User: The target is a DUF4258 domain-containing protein from Saccharibacillus, or possibly one domain of it: MIKSGGVDSEVIAAHLKEALEQNRLLLTERAERDMERAHFDDEMLSEFLRTPRRIDKYEGRRDNGCSYILYGVRTTRAVVSVHDGYVTLVCLKHNPFPAVG

The starting nanobody is: QVQLQESGGGLVQPGGSLRLSCAASGFTFSKYNLYWVRQAPEKGLEWVSTIKDNGDTTYYADSVKGRFTVSRDNAKNTLYLQMNSLKPEDAAQYYCAKARGKDMISERDYRGQGTQVTVSS

This is the structural model for those sequences.
């Protein structure tokens, strides 16, 4: 995984919010399976995408969009690709159990 | 059973127009957001357009804005995509689909067999 420090987090965060509001967020089959396995529902995904704690550029994917890794609370992480006019959730990792303490 | 059947594709010259239709059955059509996606050979699915259940709220990929118009006729359970000023990059298999929820669309959503749009160059 390659991280970039040059990402304008506010711009990407705005794209994510717009995609949610305008029904332009596409879930891949892998992302849906990841969510099911982690007991991570659509409401949790919406909240996570609206308020990511950190956004880094993610290199090494082959589609026509730019990919980013998003970090949230409780070690939640997701990879999104920003395309012309839409956003794809590629995959997600979330611990469904609260951390001890 | 949800069923969706796309039609209206064909061969057209650059700058030409096509109107795609999607006949739907097996669900309460007016309760669901609907969308078009397309897939060119060796490419992933690309979102094209969404129309909300109210029929008035529409969204488009930047690559098709101003050229494509999505509409729905809830009385006929039919979704439409009017495609004008077609370009070679619009060539693809086009699918309609029923959205899973209000905020998100899914590769697992029900889709029809698709209809092929070919733009000669």
């Amino acid at each position: 995984m390659i991280k970039s420090g040059g990402v304008d987090s506010e711009v990407i965060a705005a794209h994510l919010k717009e995609a949610l509001e305008q029904n332009r967020l596409l879930l891949t089959e892998r992302a849906e399976r990841d969510m099911e396995r982690a007991h991570f529902d659509d409401e949790m995904l919406s909240e996570f995408l609206r308020t990511p704690r950190r956004i880094d550029k993610y290199e090494g994917r082959r589609d026509n969009g730019c990919s980013y890794i998003l970090y949230g609370v409780r070690t939640t992480r997701a990879v999104v690709s920003v395309h012309d006019g839409y956003v794809t959730l590629v995959c997600l990792k979330h611990n469904p159990f609260p951390a001890v303490g | 059973q949800v069923q969706l059947q796309e039609s209206g594709g064909g061969l057209v010259q650059p700058g030409g127009s096509l109107r795609l239709s999607c006949a739907a059955s097996g669900f309460t059509f007016s309760k669901y957001n609907l969308y078009w996606v397309r897939q060119a050979p060796e490419k992933g699915l690309e979102w094209v357009s969404t129309i909300k259940d109210n029929g008035d709220t529409t969204y488009y990929a930047d690559s098709v804005k101003g050229r494509f118009t999505v509409s729905r006729d809830n009385a006929k359970n039919t979704l439409y995509l009017q495609m004008n000023s077609l370009k070679p990059e619009d060539a693809a298999q086009y699918y309609c689909a029923k959205a899973r929820g209000k905020d998100m669309i899914s590769e697992r959503d029900y889709r029809g067999q698709g209809t092929q749009v070919t733009v000669s160059s």

What is the site like?

Reply: All structures and binding changes here are computational predictions, not observations. Numbering runs sequentially along each chain, without an antibody scheme.

The site centres on a target strand, Leu25 to Leu27, near the acidic Glu29, Glu32 and Asp42. In the nanobody's CDR3, Ile105 and Glu107 pair with that strand through backbone hydrogen bonds, Met104 lies against its leucines, and Arg100 and Arg108 form salt bridges. CDR2 meets target Gln22 and Asn23, while framework Trp47 covers target Arg24, Gly85 and Tyr86.

User: With that nanobody as the parent sequence, what do G101N and M104K do?

Reply: The mutant ranks worse. Gly101 has no stable contact, but Met104 touches target Leu25, Leu27, Asp42, Leu45 and Ser46. A charge among those leucines may be costly, though the mutant has no reliable pose to show this.

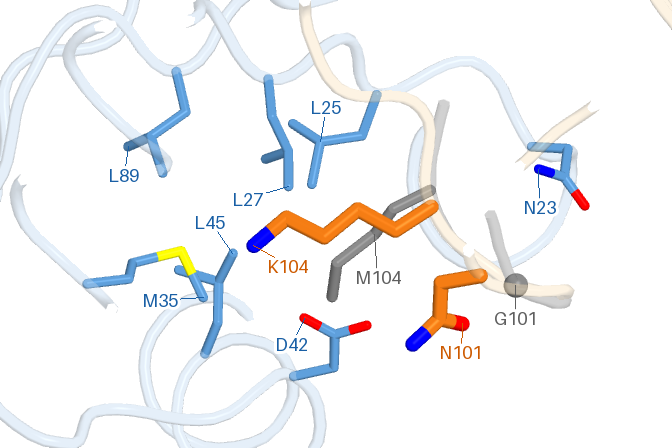
M104K and G101N are overlaid on the parent pose near target Leu25, Leu27 and Asp42, with old side chains gray, new ones orange and target residues blue. Throughout, dashed lines are the polar contacts of just the one model drawn; a bond that most other predictions lack is treated as absent in the text.

User: What about T50Y, R100Q and D103N?

Reply: Predicted affinity decreases. In the parent sequence, Thr50 of CDR2 hydrogen-bonds to target Asn23, Arg100 bridges target Glu32 and Asp42, and Asp103 only grazes the surface. The new contacts are uncertain, but losing arginine's charge plausibly contributes.

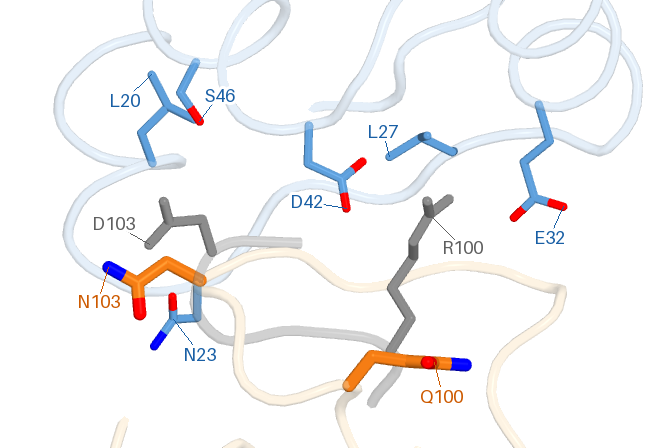
D103N and R100Q are shown with target Glu32, Asp42 and Ser46.

User: And G101L, M104Y and R108Y?

Reply: The predicted effect is negative. Positions 101 and 104 gain bulk, and tyrosine cannot keep Arg108's salt bridges to target Glu32 and Glu36. With no dependable pose, the cause stays open.

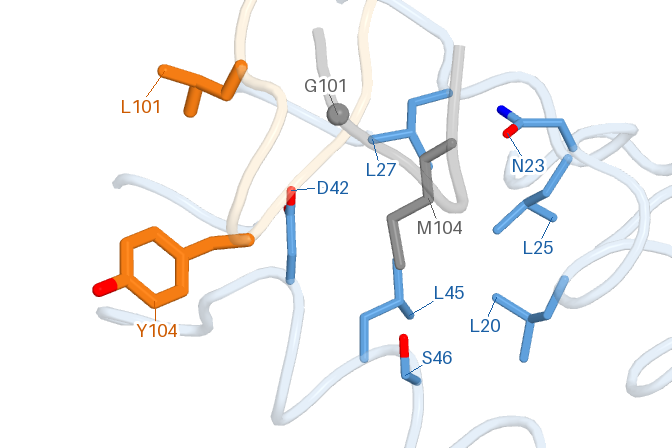
M104Y and G101L are overlaid on the parent pose near target Leu25, Leu27 and Asp42.

User: How do G101Y and M104Y fare?

Reply: Predicted affinity increases greatly, and this becomes the parent sequence. Unlike glycine, Tyr101 reaches target Leu27, Glu32 and Asp42, hydrogen-bonding to Glu32. Tyr104 keeps methionine's partners, adds target Leu20 and Leu49, and hydrogen-bonds to target Ser46. A ring with a hydroxyl seems to suit this mixed surface, though neither mutation is tested alone.

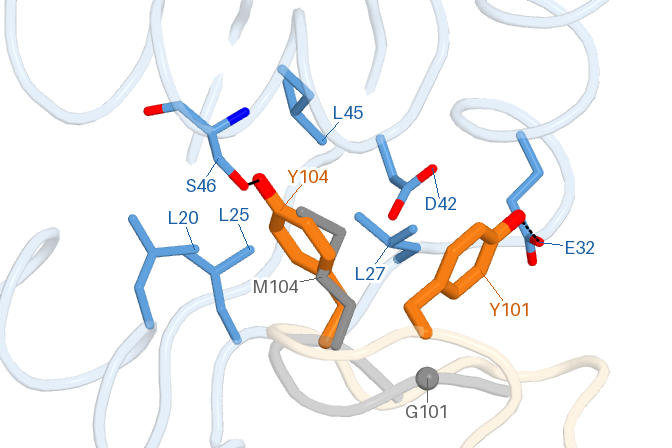
M104Y and G101Y appear beside target Leu27, Glu32 and Ser46.

User: What happens with T50H, Y104K and E107Y?

Reply: This mutant ranks far worse. It gives up Tyr104's ring among the target leucines, and replaces Thr50 beside target Asn23 and Glu107 beside target Leu26 and Thr28. Its placement is unclear, but lysine at 104 is again a suspect.

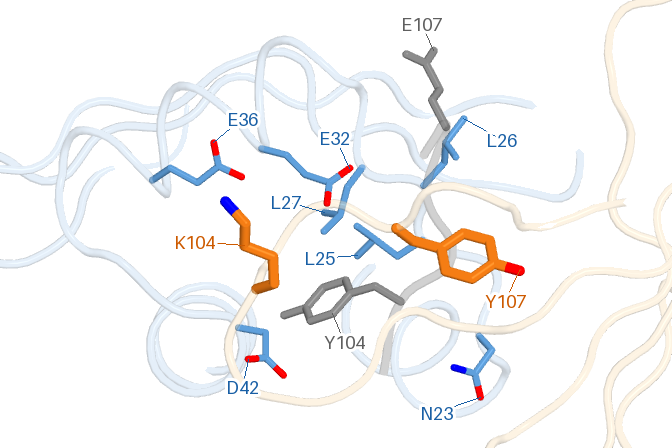
Y104K and E107Y are overlaid on the parent pose near target Leu25, Leu26 and Leu27.

User: What about Y101S, D103F and Y104A?

Reply: The predicted effect is strongly positive, making this the new parent sequence. Ser101 hydrogen-bonds to target Asp42 and, through its backbone, to target Asn23. Phe103 trades aspartate's hydrogen bond to target Ser46 for packing against Asp42, Glu43 and Ser46 on that helix. Ala104 touches only target Leu27, while Trp47 gains a backbone hydrogen bond with target Asp84.

Both tyrosines are therefore dispensable in this combination. Smaller neighbours may let Phe103 settle, and removing a negative charge near target acids may help.

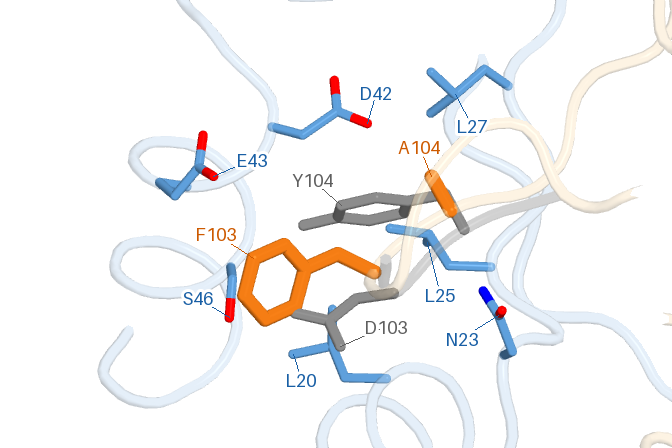
Y104A and D103F are shown with target Leu27, Asp42, Glu43 and Ser46.

User: And S106G with R108L?

Reply: Predicted affinity decreases sharply. Ser106 hydrogen-bonds to target Glu32, and Arg108 now forms a salt bridge with target Glu29. No trustworthy pose emerges, but neither replacement can supply those side-chain bonds.

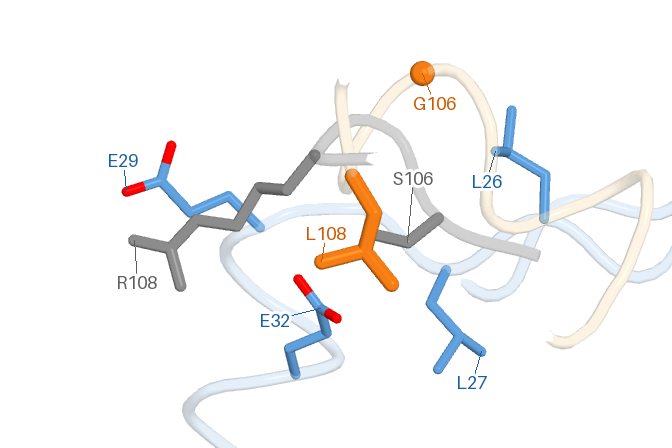
R108L and S106G are overlaid on the parent pose near target Glu29 and Glu32.

User: What do R100K, K102E and E107D do?

Reply: Together they rank far worse. Arg100 bridges target Glu32 and Asp42, Glu107 rests against target Leu26 and Thr28, and Lys102 makes little contact. The new geometry is unresolved, though reversing a charge near an acidic site could be unfavorable.

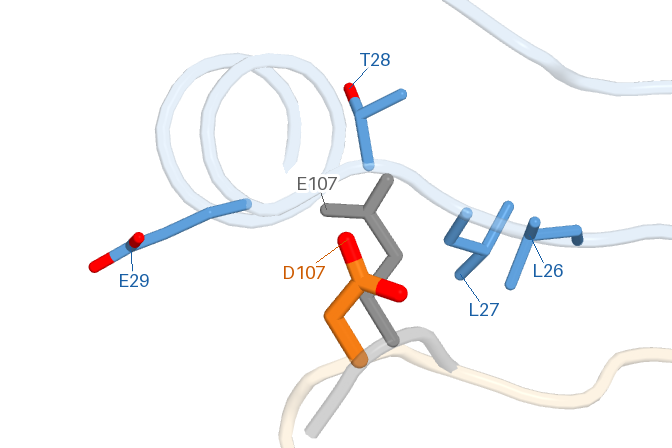
E107D appears with target Leu26, Leu27, Thr28 and Glu29.

User: How about F103H and S106I?

Reply: The predicted effect is strongly negative. Histidine is more polar than the Phe103 ring lying on the target helix, and isoleucine lacks the hydroxyl Ser106 offers target Glu32. Either could matter, and the mutant cannot be placed reliably.

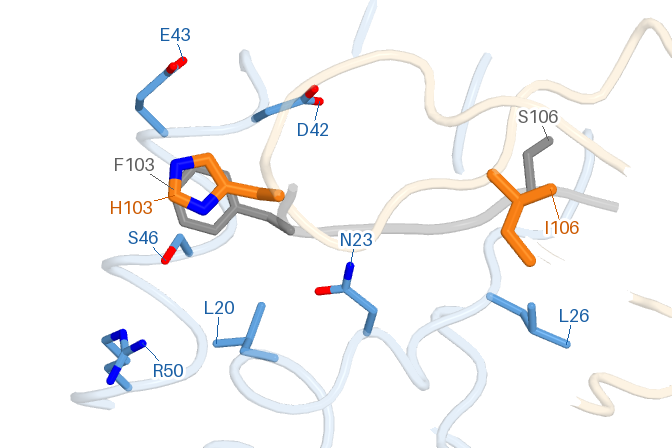
F103H and S106I are shown with target Leu26, Asp42, Glu43 and Ser46.

User: And T50E, K102P and S106Y?

Reply: The mutant ranks far worse. Thr50 now hydrogen-bonds to the backbone of target Gln22, and Ser106 to target Glu32. Larger residues might crowd both spots and proline might distort CDR3, but there is no firm pose to check.

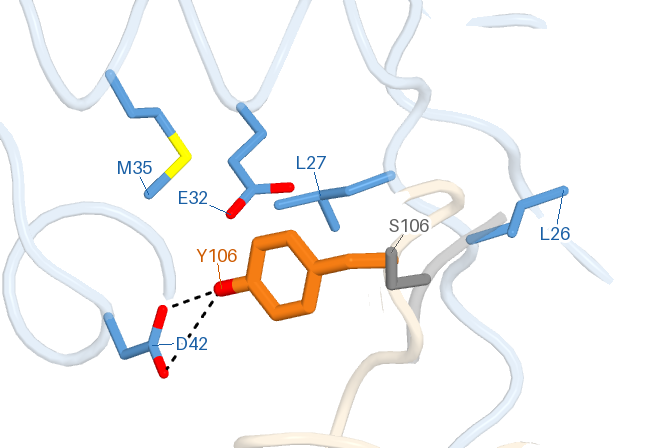
S106Y appears beside target Leu27, Glu32 and Met35.

User: What about R100K with R108G?

Reply: There is a large decrease in predicted affinity. Between them, these arginines pair with target Glu29, Glu32 and Asp42. The new contacts are unknown, but glycine removes a charge and lysine has fewer hydrogen-bonding options, which may loosen that network.

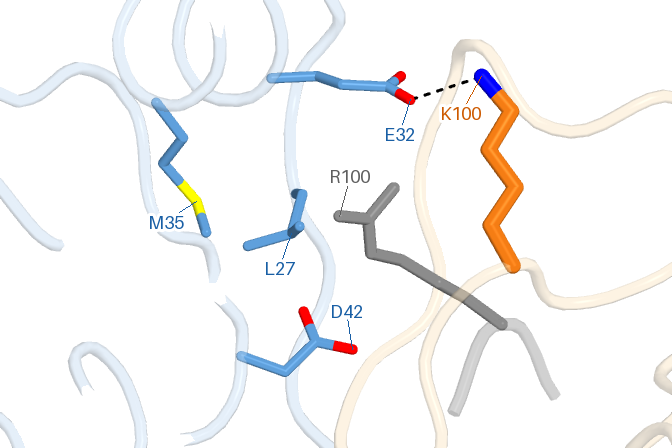
R100K is shown with target Leu27, Glu32 and Asp42.

User: How do Y59K and I105M fare?

Reply: They rank far worse. Tyr59 in CDR2 lies against target Glu21 and Gln22 and hydrogen-bonds to the former, whereas lysine hardly reaches either. Met105 keeps the strand pairing and target Leu26, but loses isoleucine's contacts with target Asn23, Arg24 and Tyr86. Thinner packing at either position may be responsible.

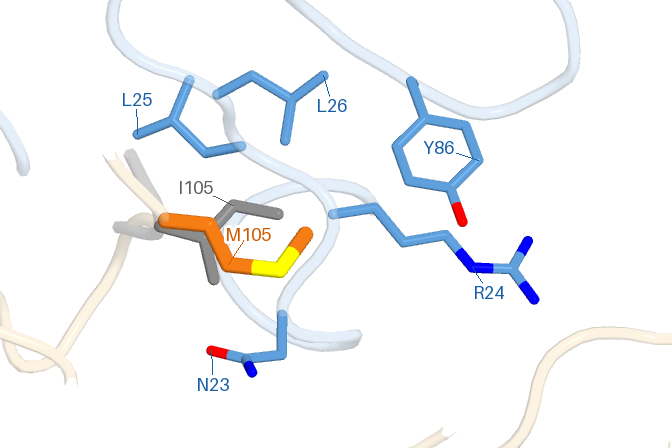
I105M appears with target Asn23, Arg24, Leu26 and Tyr86.

User: What do F103H, A104Y and I105V do?

Reply: Their predicted effect is strongly negative. Tyr104 reaches beyond alanine to target Leu25, Asp42 and Leu45, but His103 loses phenylalanine's helix contacts, and Val105 loses target Asn23, Arg24 and Tyr86. Since Tyr104 also occurs in an earlier improvement, its value probably depends on its neighbours.

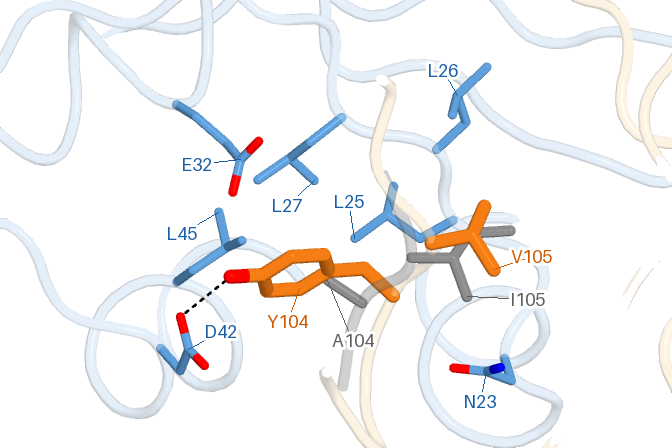
I105V and A104Y are shown with target Leu25, Leu26, Leu27 and Asp42.

User: And L34M, A99P and A104W?

Reply: Predicted affinity decreases greatly. Position 34 in CDR1 and position 99 in CDR3 make little or no contact before or after. Trp104 spreads across the target leucines, yet Trp47 loses its bond to target Asp84, and Thr50 its hold on target Gln22. The large ring or the proline may shift the nanobody.

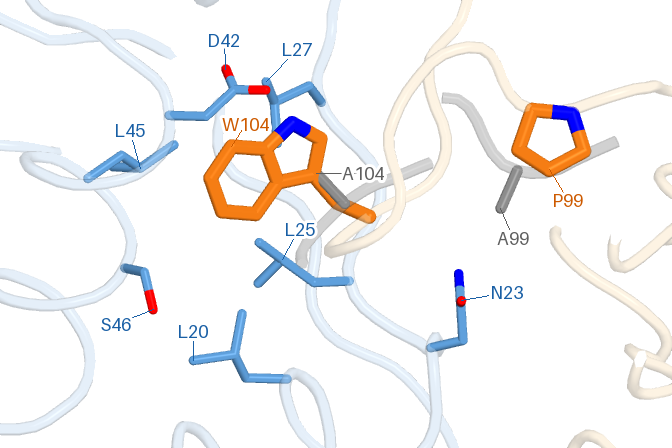
A104W and A99P appear with target Asn23, Leu25, Leu27 and Leu45.

User: What about R100K and S101H?

Reply: This pair ranks far worse. Lys100 bridges target Glu32 and Glu36, giving up arginine's contacts with target Leu27 and Asp42. His101 hydrogen-bonds to target Glu32 and Asp42 but lacks serine's backbone bond to target Asn23, and Trp47 loses its bond to target Asp84. These mixed changes do not clearly explain so large a drop.

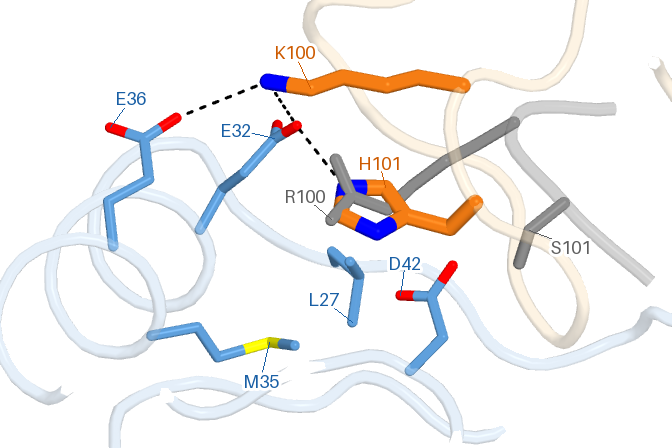
S101H and R100K are shown with target Glu32, Glu36 and Asp42.

User: How about R100A with I105V?

Reply: The predicted effect is large and negative. Alanine cannot form Arg100's salt bridges, and valine offers less surface than Ile105 to target Arg24 and Tyr86. Both explanations are tentative because the pose is unresolved.

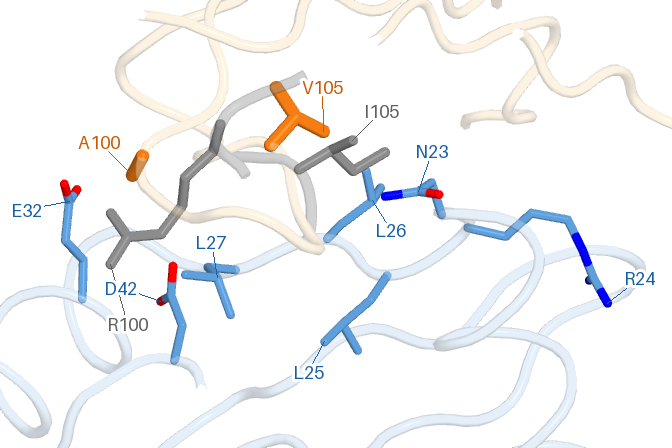
I105V and R100A appear with target Arg24, Leu26, Glu32 and Asp42.

User: And S101A, K102H and S106A?

Reply: Predicted affinity decreases steeply. Lys102 only skims the target, so the likelier cost is losing the serine hydroxyls that bond to target Asp42 and Glu32. No reliable placement confirms this.

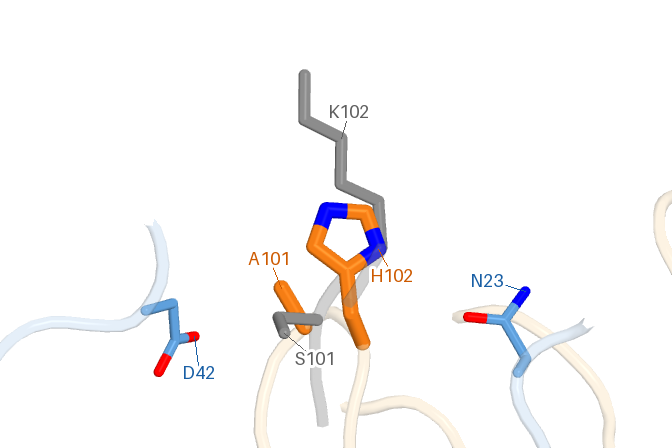
K102H and S101A are shown with target Asn23 and Asp42.

User: What do I105Y and S106N do?

Reply: The mutant ranks far worse. Ile105 fits against target Asn23, Arg24, Leu26 and Tyr86, next to Ser106's bond with target Glu32. Larger side chains might disturb the strand pairing, although their contacts cannot be assigned.

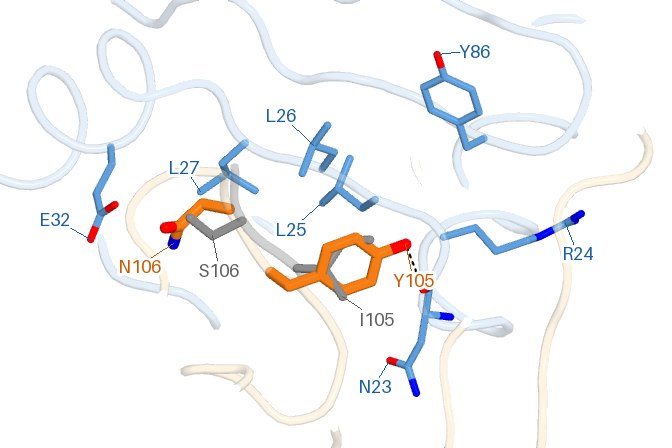
I105Y and S106N appear with target Arg24, Leu26, Glu32 and Tyr86.

User: Which design ranks best overall?

Reply: The one carrying G101S, D103F and M104A relative to the start. It ranks far better than the starting nanobody and has a confidently predicted interface: QVQLQESGGGLVQPGGSLRLSCAASGFTFSKYNLYWVRQAPEKGLEWVSTIKDNGDTTYYADSVKGRFTVSRDNAKNTLYLQMNSLKPEDAAQYYCAKARSKFAISERDYRGQGTQVTVSS

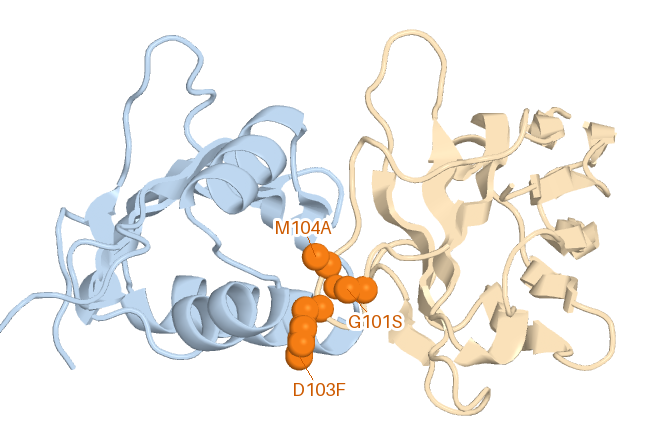
The whole complex shows the target in pale blue and the nanobody in pale orange, with side chains that differ from the start as orange spheres.

User: What does this target want from a binder?

Reply: The predictions favor a CDR3 that pairs with the target strand through Ile105 and Glu107, with isoleucine's branched side chain also covering the neighbouring surface. They favor arginines at 100 and 108 and small hydroxyl side chains at 101 and 106, facing target Glu29, Glu32 and Asp42. A hydrophobic ring at 103 with a small residue at 104 ranks best, supported by Trp47, Thr50 and Tyr59 outside CDR3.

They disfavor mutants with lysine at 104 or replacements for Arg100, Ile105, Ser106 or Arg108, and extra contact at 104 does not ensure a better rank. Every mutant combines mutations, so these preferences for single positions remain inferences.